# Fitting a nanobody to the face of a four-helix bundle

A binding site built mostly from helices poses a problem of mixed chemistry. Much of its backbone is already hydrogen-bonded, so a binder must work largely with side chains, covering the nonpolar ones without stranding their polar neighbours. The target here, a bacterial four-helix bundle protein, presented such a surface, with alanine and isoleucine lying among hydroxyl groups, carboxylates and a histidine.

Target sequence: MSERINSYRDLKVYKKSFDFQQEIYIITKEFPLEERYSLTDQIRRSSRSIGSNIAEAWQKRLYIAHFISKLTDSDGELAETQHWIDTAYACKYISDEKKSKLFIDSEEIGRMLGGMINKPEKFCKENN

Starting nanobody sequence: EVQLVESGGGLVQAGGSLRLSCVASGITVSKVSMAWYRQPPGNERDWVATIKRRIIAYADSVKGRFTVSRDNAKNTLYLQMNSLEPEDTATYYCWDDDNEIWGQGTLVTVSS

Co-folded model of the target and the binder:
């Protein structure tokens, strides 16, 4: 029997990451077709990886070292996504306003990841 | 084949210091997620610290007293343990999280 509240889906950082990657999906639908297998592909891959690494970290949290390792991977994907956002801005595919909103959202995700990495025992020592 | 060999354990008085070493072969310690765990007598293994690239995290019980570092030239992971307490008595293990490999462990005994 599965436990009642053990889903990674309930994590605030996961929810924020999912919304963020969906916003990236919507924005990139307007990118030029020549980017389909380059910038568009890369930013979608990296932004989607943020949440997938969080989900894996949660499922493997019995081992705190593994939990931290996967959250570190998620933080790396977040940084890569920020790089691609800067790239899209430099290519004039997104406005100043859109870039600013994406960075505000991404920085909040980064702060949440950092908090979990810095205090992992709060998330891993409790069996639910 | 990955091998991890811990050393540096021994008997030390409370308040003292000790440095543990973990010499690795078959991996490059700077390129994988490495950790220290400890197993107190009669208890389960407890996480102590993790290092991956430039990120280092510590268990609350050792923060401020223990420091993880690497020597890439010697492919060695270190655990500097200061202000040791009797509760730190345990067998200390090096762990390669990427390959899921344990070392053989080194015993640390802290006397009051």
């Amino acid at each position: 029997m599965s436990e009642r509240i053990n889903s990674y889906r309930d994590l605030k950082v996961y929810k924020k990451s999912f919304d963020f990657q969906q916003e990236i999906y919507i924005i990139t639908k307007e990118f030029p077709l020549e980017e389909r297998y380059s910038l568009t592909d890369q930013i979608r891959r990296s932004s989607r990886s943020i949440g997938s690494n969080i989900a894996e970290a949660w499922q493997k949290r019995l081992y705190i070292a593994h939990f931290i390792s996967k959250l570190t991977d998620s933080d790396g994907e977040l940084a890569e996504t920020q790089h691609w956002i800067d790239t899209a801005y430099a290519c004039k595919y997104i406005s100043d306003e859109k870039k600013s909103k994406l960075f505000i959202d991404s920085e909040e995700i980064g702060r949440m990841l950092g908090g979990m990495i810095n205090k992992p025992e709060k998330f891993c020592k409790e069996n639910n | 084949e990955v091998q991890l060999v811990e050393s540096g354990g021994g008997l030390v008085q409370a308040g003292g210091s000790l440095r543990l070493s973990c010499v690795a072969s078959g991996i490059t310690v700077s390129k994988v997620s490495m950790a220290w765990y400890r197993q107190p007598p009669g208890n389960e293994r407890d996480w102590v610290a993790t290092i991956k690239r430039r990120i280092i995290a510590y268990a609350d019980s050792v923060k401020g007293r223990f420091t993880v570092s690497r020597d890439n030239a010697k492919n060695t992971l270190y655990l500097q343990m200061n202000s040791l307490e009797p509760e730190d008595t345990a067998t200390y293990y090096c762990w390669d999280d990427d390959n899921e490999i344990w070392g053989q462990g080194t015993l640390v005994t802290v006397s009051s």

All interfaces were generated computationally, and the effects on binding were predicted from those models rather than measured. Residues are numbered sequentially along each chain, not by an antibody convention.

In the starting model, the binder's framework residue W47 lay against target I64, I68, P120 and E121, while binder Y37 hydrogen-bonded to the backbone of target A65. From the binder's CDR2 loop, T50 met target I68, I55 met target T72, and K52 engaged target S69 and T72 and formed a salt bridge with D73. In CDR3, binder D97 rested on target A65 and H66 and hydrogen-bonded to the histidine.

## Light contacts in CDR1 and CDR2

The first candidate, S to A at position 33, was predicted to leave binding essentially unchanged. This CDR1 serine only grazed target A65 and S69, and alanine still grazed S69. The hydroxyl apparently contributed little, and the starting sequence remained the best design so far.

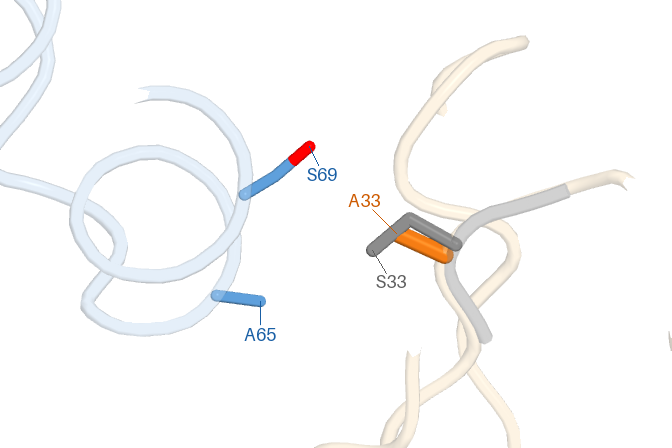
S to A at position 33 beside target A65 and S69, with the old side chain in gray, the new one in orange and target residues in blue. Only one of the repeated predictions is pictured each time, with dashes for its possible hydrogen bonds; some don't hold up in repeat predictions, and the text doesn't count them.

Substituting A to F at position 59 brought a predicted loss. The CDR2 alanine had made marginal contact with target E121, and the phenylalanine could not be placed reliably. A large nonpolar ring may have been a poor neighbour for the carboxylate.

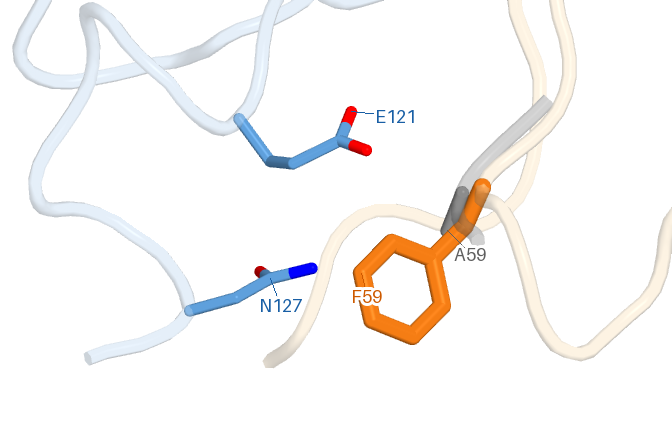
A to F at position 59, shown with target E121 and N127.

## The helical face from A65 to T72

Combining A to Q at position 59 with D to E at position 97 was predicted to impair binding. Both substitutions lengthened a side chain, one beside target E121 and the other against target A65 and H66. Neither new residue had a dependable modelled position, and the loss could not be assigned to either alone.

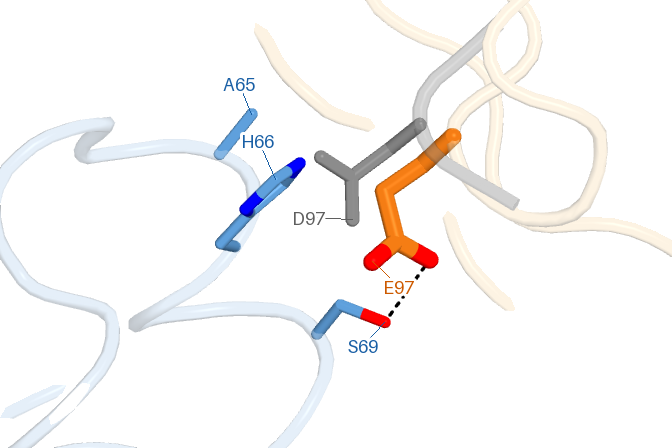
D to E at position 97, shown with target A65, H66 and S69.

T to Y at position 50 was predicted to be harmful. The compact threonine had rested on target I68, which binder W47 also covered. The tyrosine's placement was uncertain, but this shared surface may have left too little room for another ring.

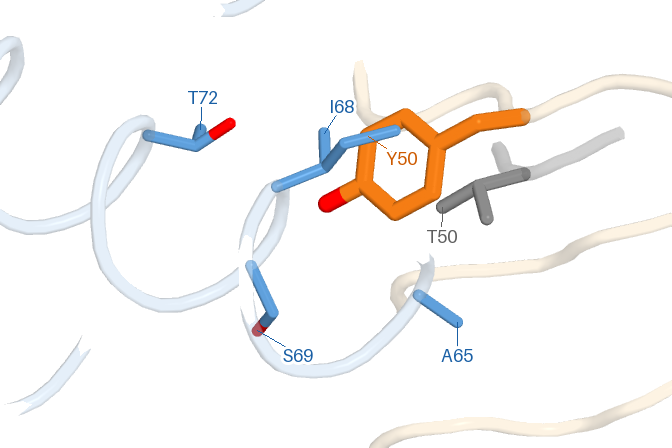
T to Y at position 50 near target A65, I68, S69 and T72.

A large predicted loss followed from D to K at position 97. The aspartate had hydrogen-bonded to target H66, whereas no trustworthy arrangement emerged for lysine. A long, positively charged side chain plausibly suited neither the histidine nor the close approach to target A65.

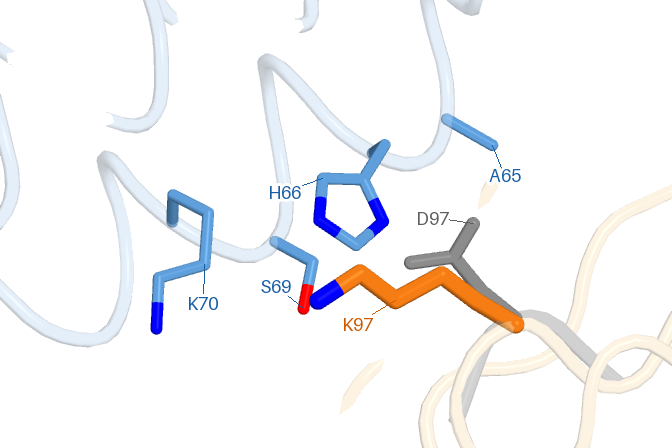
D to K at position 97, superimposed on the earlier design's pose, with target A65, H66, S69 and K70.

The next candidate, I to L at position 55, was predicted to impair binding. Isoleucine had lain against target T72, but leucine's position was unresolved. The two isomers differ in branching, so shape may have mattered, although the contacts offered no explanation.

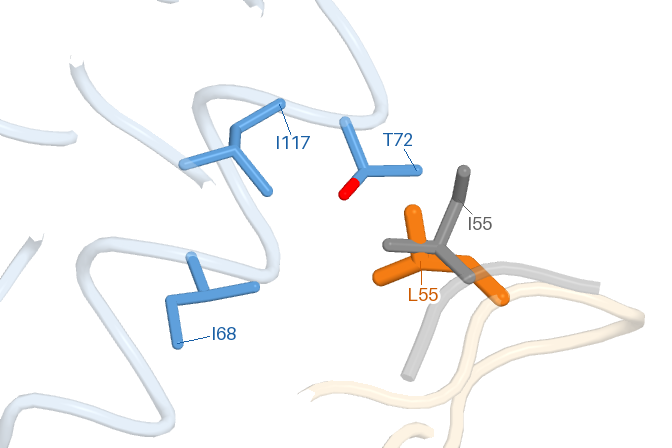
I to L at position 55 beside target I68, T72 and I117.

T to I at position 50 gave a predicted loss. Isoleucine preserves threonine's branching and might seem a natural partner for target I68, yet it was not modelled with confidence. Together with the tyrosine result, this suggested a preference for threonine's smaller size or its closely held hydroxyl.

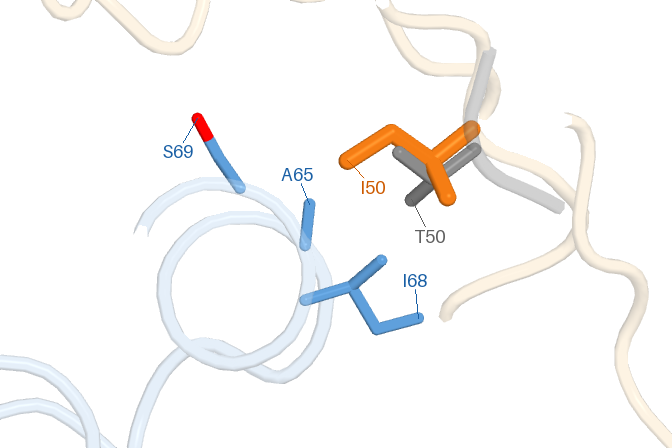
T to I at position 50, shown with target A65, I68 and S69.

Pairing S to H at position 33 with D to F at position 97 was predicted to be very harmful. Rings replaced short side chains near target A65, H66 and S69, and neither could be located reliably. Crowding was a possible cause, though the two effects were inseparable. The starting sequence was still the best design so far.

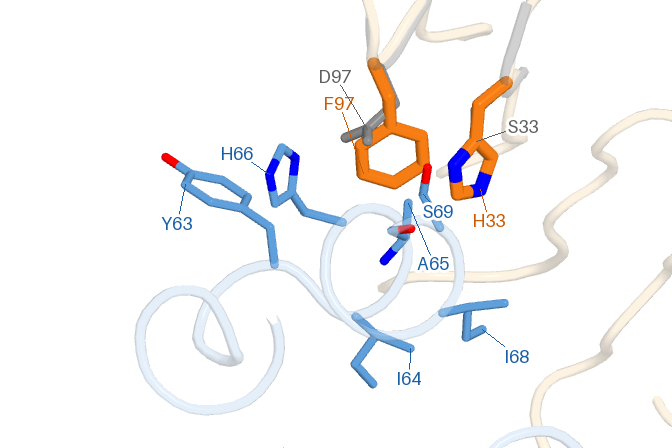
D to F at position 97 and S to H at position 33, laid onto the earlier design's pose, with target residues including A65, H66 and S69.

## CDR2 and the surface around T72

I to Y at position 55 was predicted to improve binding. Where isoleucine had met only target T72, tyrosine also lay against D75 and I117 and hydrogen-bonded to D75. Its ring probably suited the threonine and isoleucine surfaces while carrying a hydroxyl out to the carboxylate. Although binder K52 stopped packing against target T72, this candidate became the best design so far.

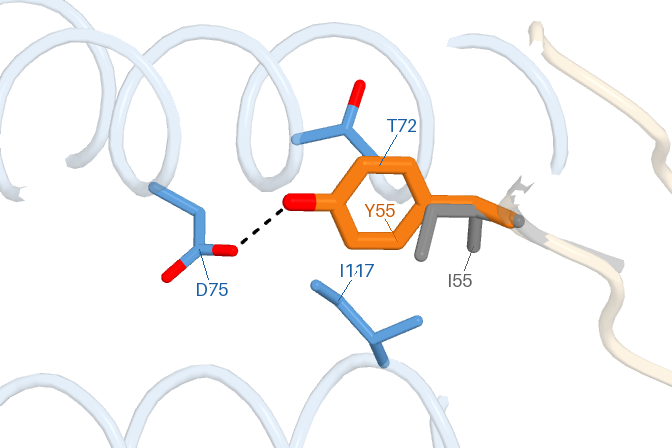
I to Y at position 55 with target T72, D75 and I117.

On that background, T to Y at position 50 with Y to K at position 55 produced a large predicted loss. The pair removed the ring that spanned target T72, D75 and I117 and repeated a substitution already unfavourable beside target I68. Lysine could in principle pair with target D75, but neither new side chain took up a well-defined position. Both substitutions may have contributed, and neither was kept.

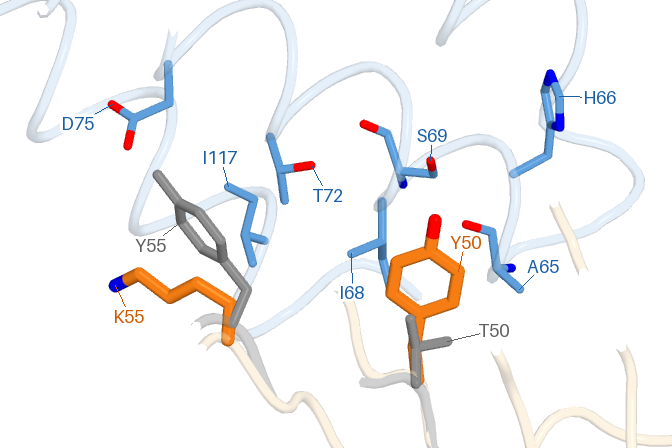
Y to K at position 55 and T to Y at position 50, superimposed on the earlier design's pose, with target residues including I68, T72, D75 and I117.

## The three loops along H66, S69 and T72

R to G at position 53, together with D to V at position 97, yielded a predicted gain. Neither residue at position 53 made persistent contact with the target. Valine stayed against target A65 and H66, and a hydrogen bond from its own backbone to H66 replaced those made by the aspartate. Binder W95 also came to rest on target A65 and H66, and binder Y37 on target Y63.

A compact, uncharged residue may have let this patch close more snugly, but glycine could also have altered the conformation of CDR2, so neither substitution could take sole credit. Both were carried forward.

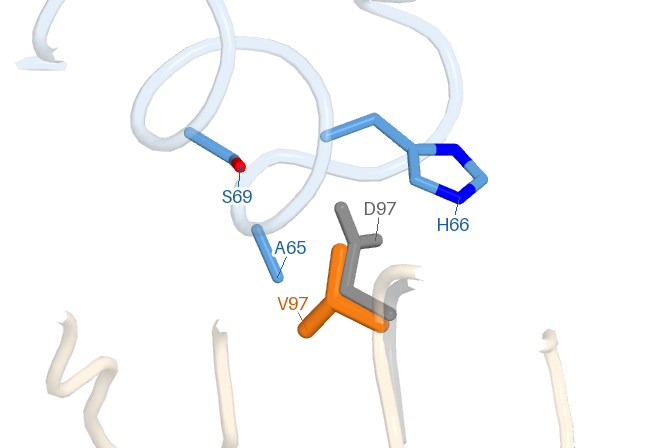
D to V at position 97 beside target A65, H66 and S69.

Y to L at position 55 was then predicted to be harmful. Leucine retained contact with target I117 but gave up T72 and D75, including the hydrogen bond that its hydrocarbon side chain could not supply. Binder K52 meanwhile exchanged a hydrogen bond to target T72 for simple packing. Tyrosine was retained.

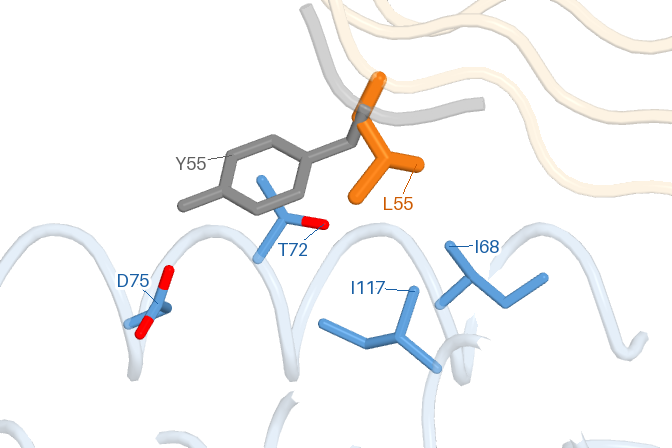
Y to L at position 55, shown with target I68, T72, D75 and I117.

A predicted gain came from S to P at position 33. Serine had only brushed target A65 and S69, whereas proline sat against S69. Because alanine had made no clear difference on the starting background, the benefit probably arose from the ring's added surface or its restraint of CDR1, rather than from removal of the hydroxyl. This candidate became the best design so far.

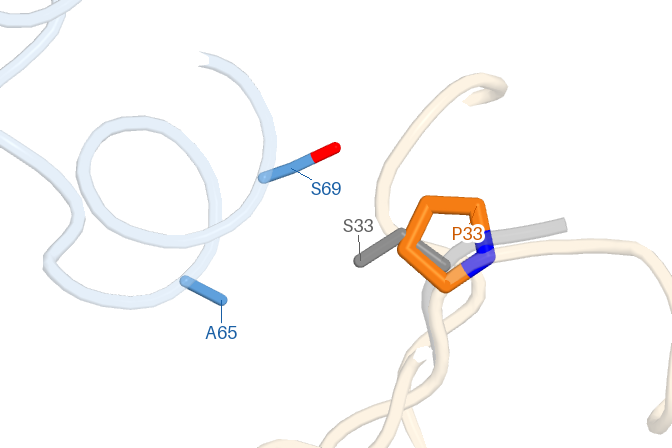
S to P at position 33 next to target A65 and S69.

With the proline in place, Y to L at position 55 was again predicted to impair binding. Leucine once more held only target I117, suggesting that nonpolar contact there could not replace tyrosine's reach across T72 and D75.

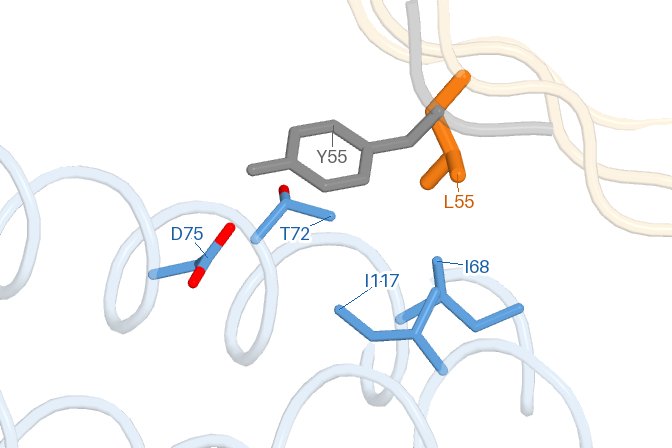
Y to L at position 55 near target I68, T72, D75 and I117.

## The H66 and D75 patches

E to N at position 100 resulted in a predicted loss. In the best design so far, this CDR3 glutamate lay against target H66 and hydrogen-bonded to it, whereas asparagine made no lasting target contact. The shorter, neutral side chain probably lacked the reach or the charge to hold the histidine.

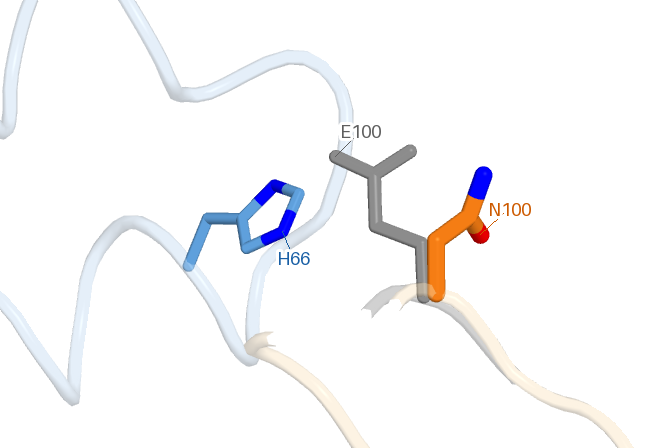
E to N at position 100, shown with target H66.

P to V at position 33 combined with V to D at position 97 was predicted to impair binding severely. Locally, little changed: valine still met target S69, and aspartate met target A65 and H66, hydrogen-bonding to the latter through its side chain. Elsewhere, however, binder Y37 lost its packing against target Y63, binder K52 a hydrogen bond to target S69, and binder Y55 its packing against target D75. The pair may have shifted how the whole nanobody sat, although the share due to each substitution was unknown.

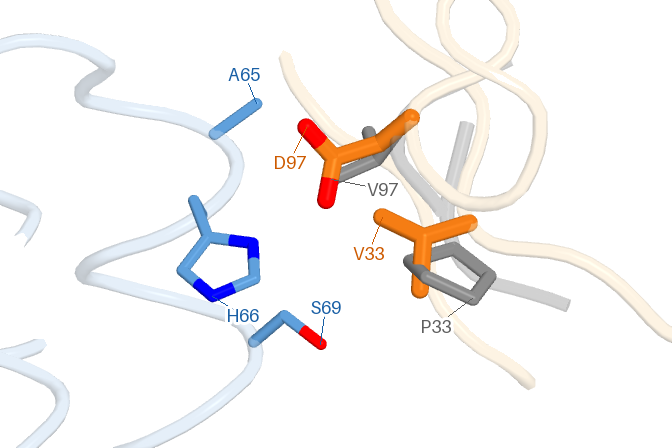
V to D at position 97 and P to V at position 33 with target A65, H66 and S69.

Y to I at position 55, a return to the starting residue, gave a predicted loss. Isoleucine only skimmed target T72 and I117 and left D75 unengaged, while binder K52 lost its hydrogen bond to target T72. As with leucine, an aliphatic side chain seemed unable to serve both the polar and nonpolar parts of this patch.

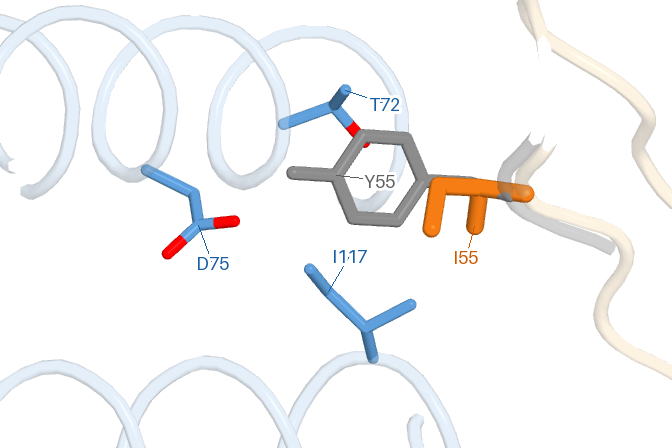
Y to I at position 55 beside target T72, D75 and I117.

## The interface as a whole

The best design overall carried S to P at position 33, R to G at position 53, I to Y at position 55 and D to V at position 97. It showed a large predicted gain over the start, and its interface was modelled with confidence.

Final nanobody sequence: EVQLVESGGGLVQAGGSLRLSCVASGITVSKVPMAWYRQPPGNERDWVATIKGRYIAYADSVKGRFTVSRDNAKNTLYLQMNSLEPEDTATYYCWDVDNEIWGQGTLVTVSS

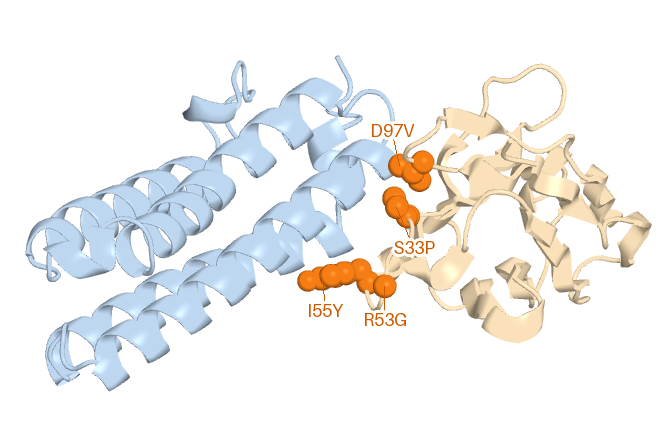
The whole final complex, with the target in pale blue, the binder in pale orange and the side chains that differ from the start as orange spheres.

The predictions favoured a binder with tyrosine at position 55, offering a ring to target T72 and I117 and a hydroxyl to D75. They also favoured proline at 33 against target S69, a small threonine at 50 against target A65 and I68, and a glutamate at 100 long enough to reach target H66. A compact, nonpolar valine at 97 was preferred, although it was only tested alongside glycine at 53.

Around these positions, binder Y37, W47 and W95 supplied aromatic cover for the target surface between Y63 and I68, and binder K52 paired with target D73. These residues were never varied, so their importance was inferred from contacts alone. The predictions argued against larger side chains at 50, phenylalanine at 59, lysine at 97, asparagine at 100 and aliphatic replacements for tyrosine at 55, as well as against histidine at 33 paired with phenylalanine at 97.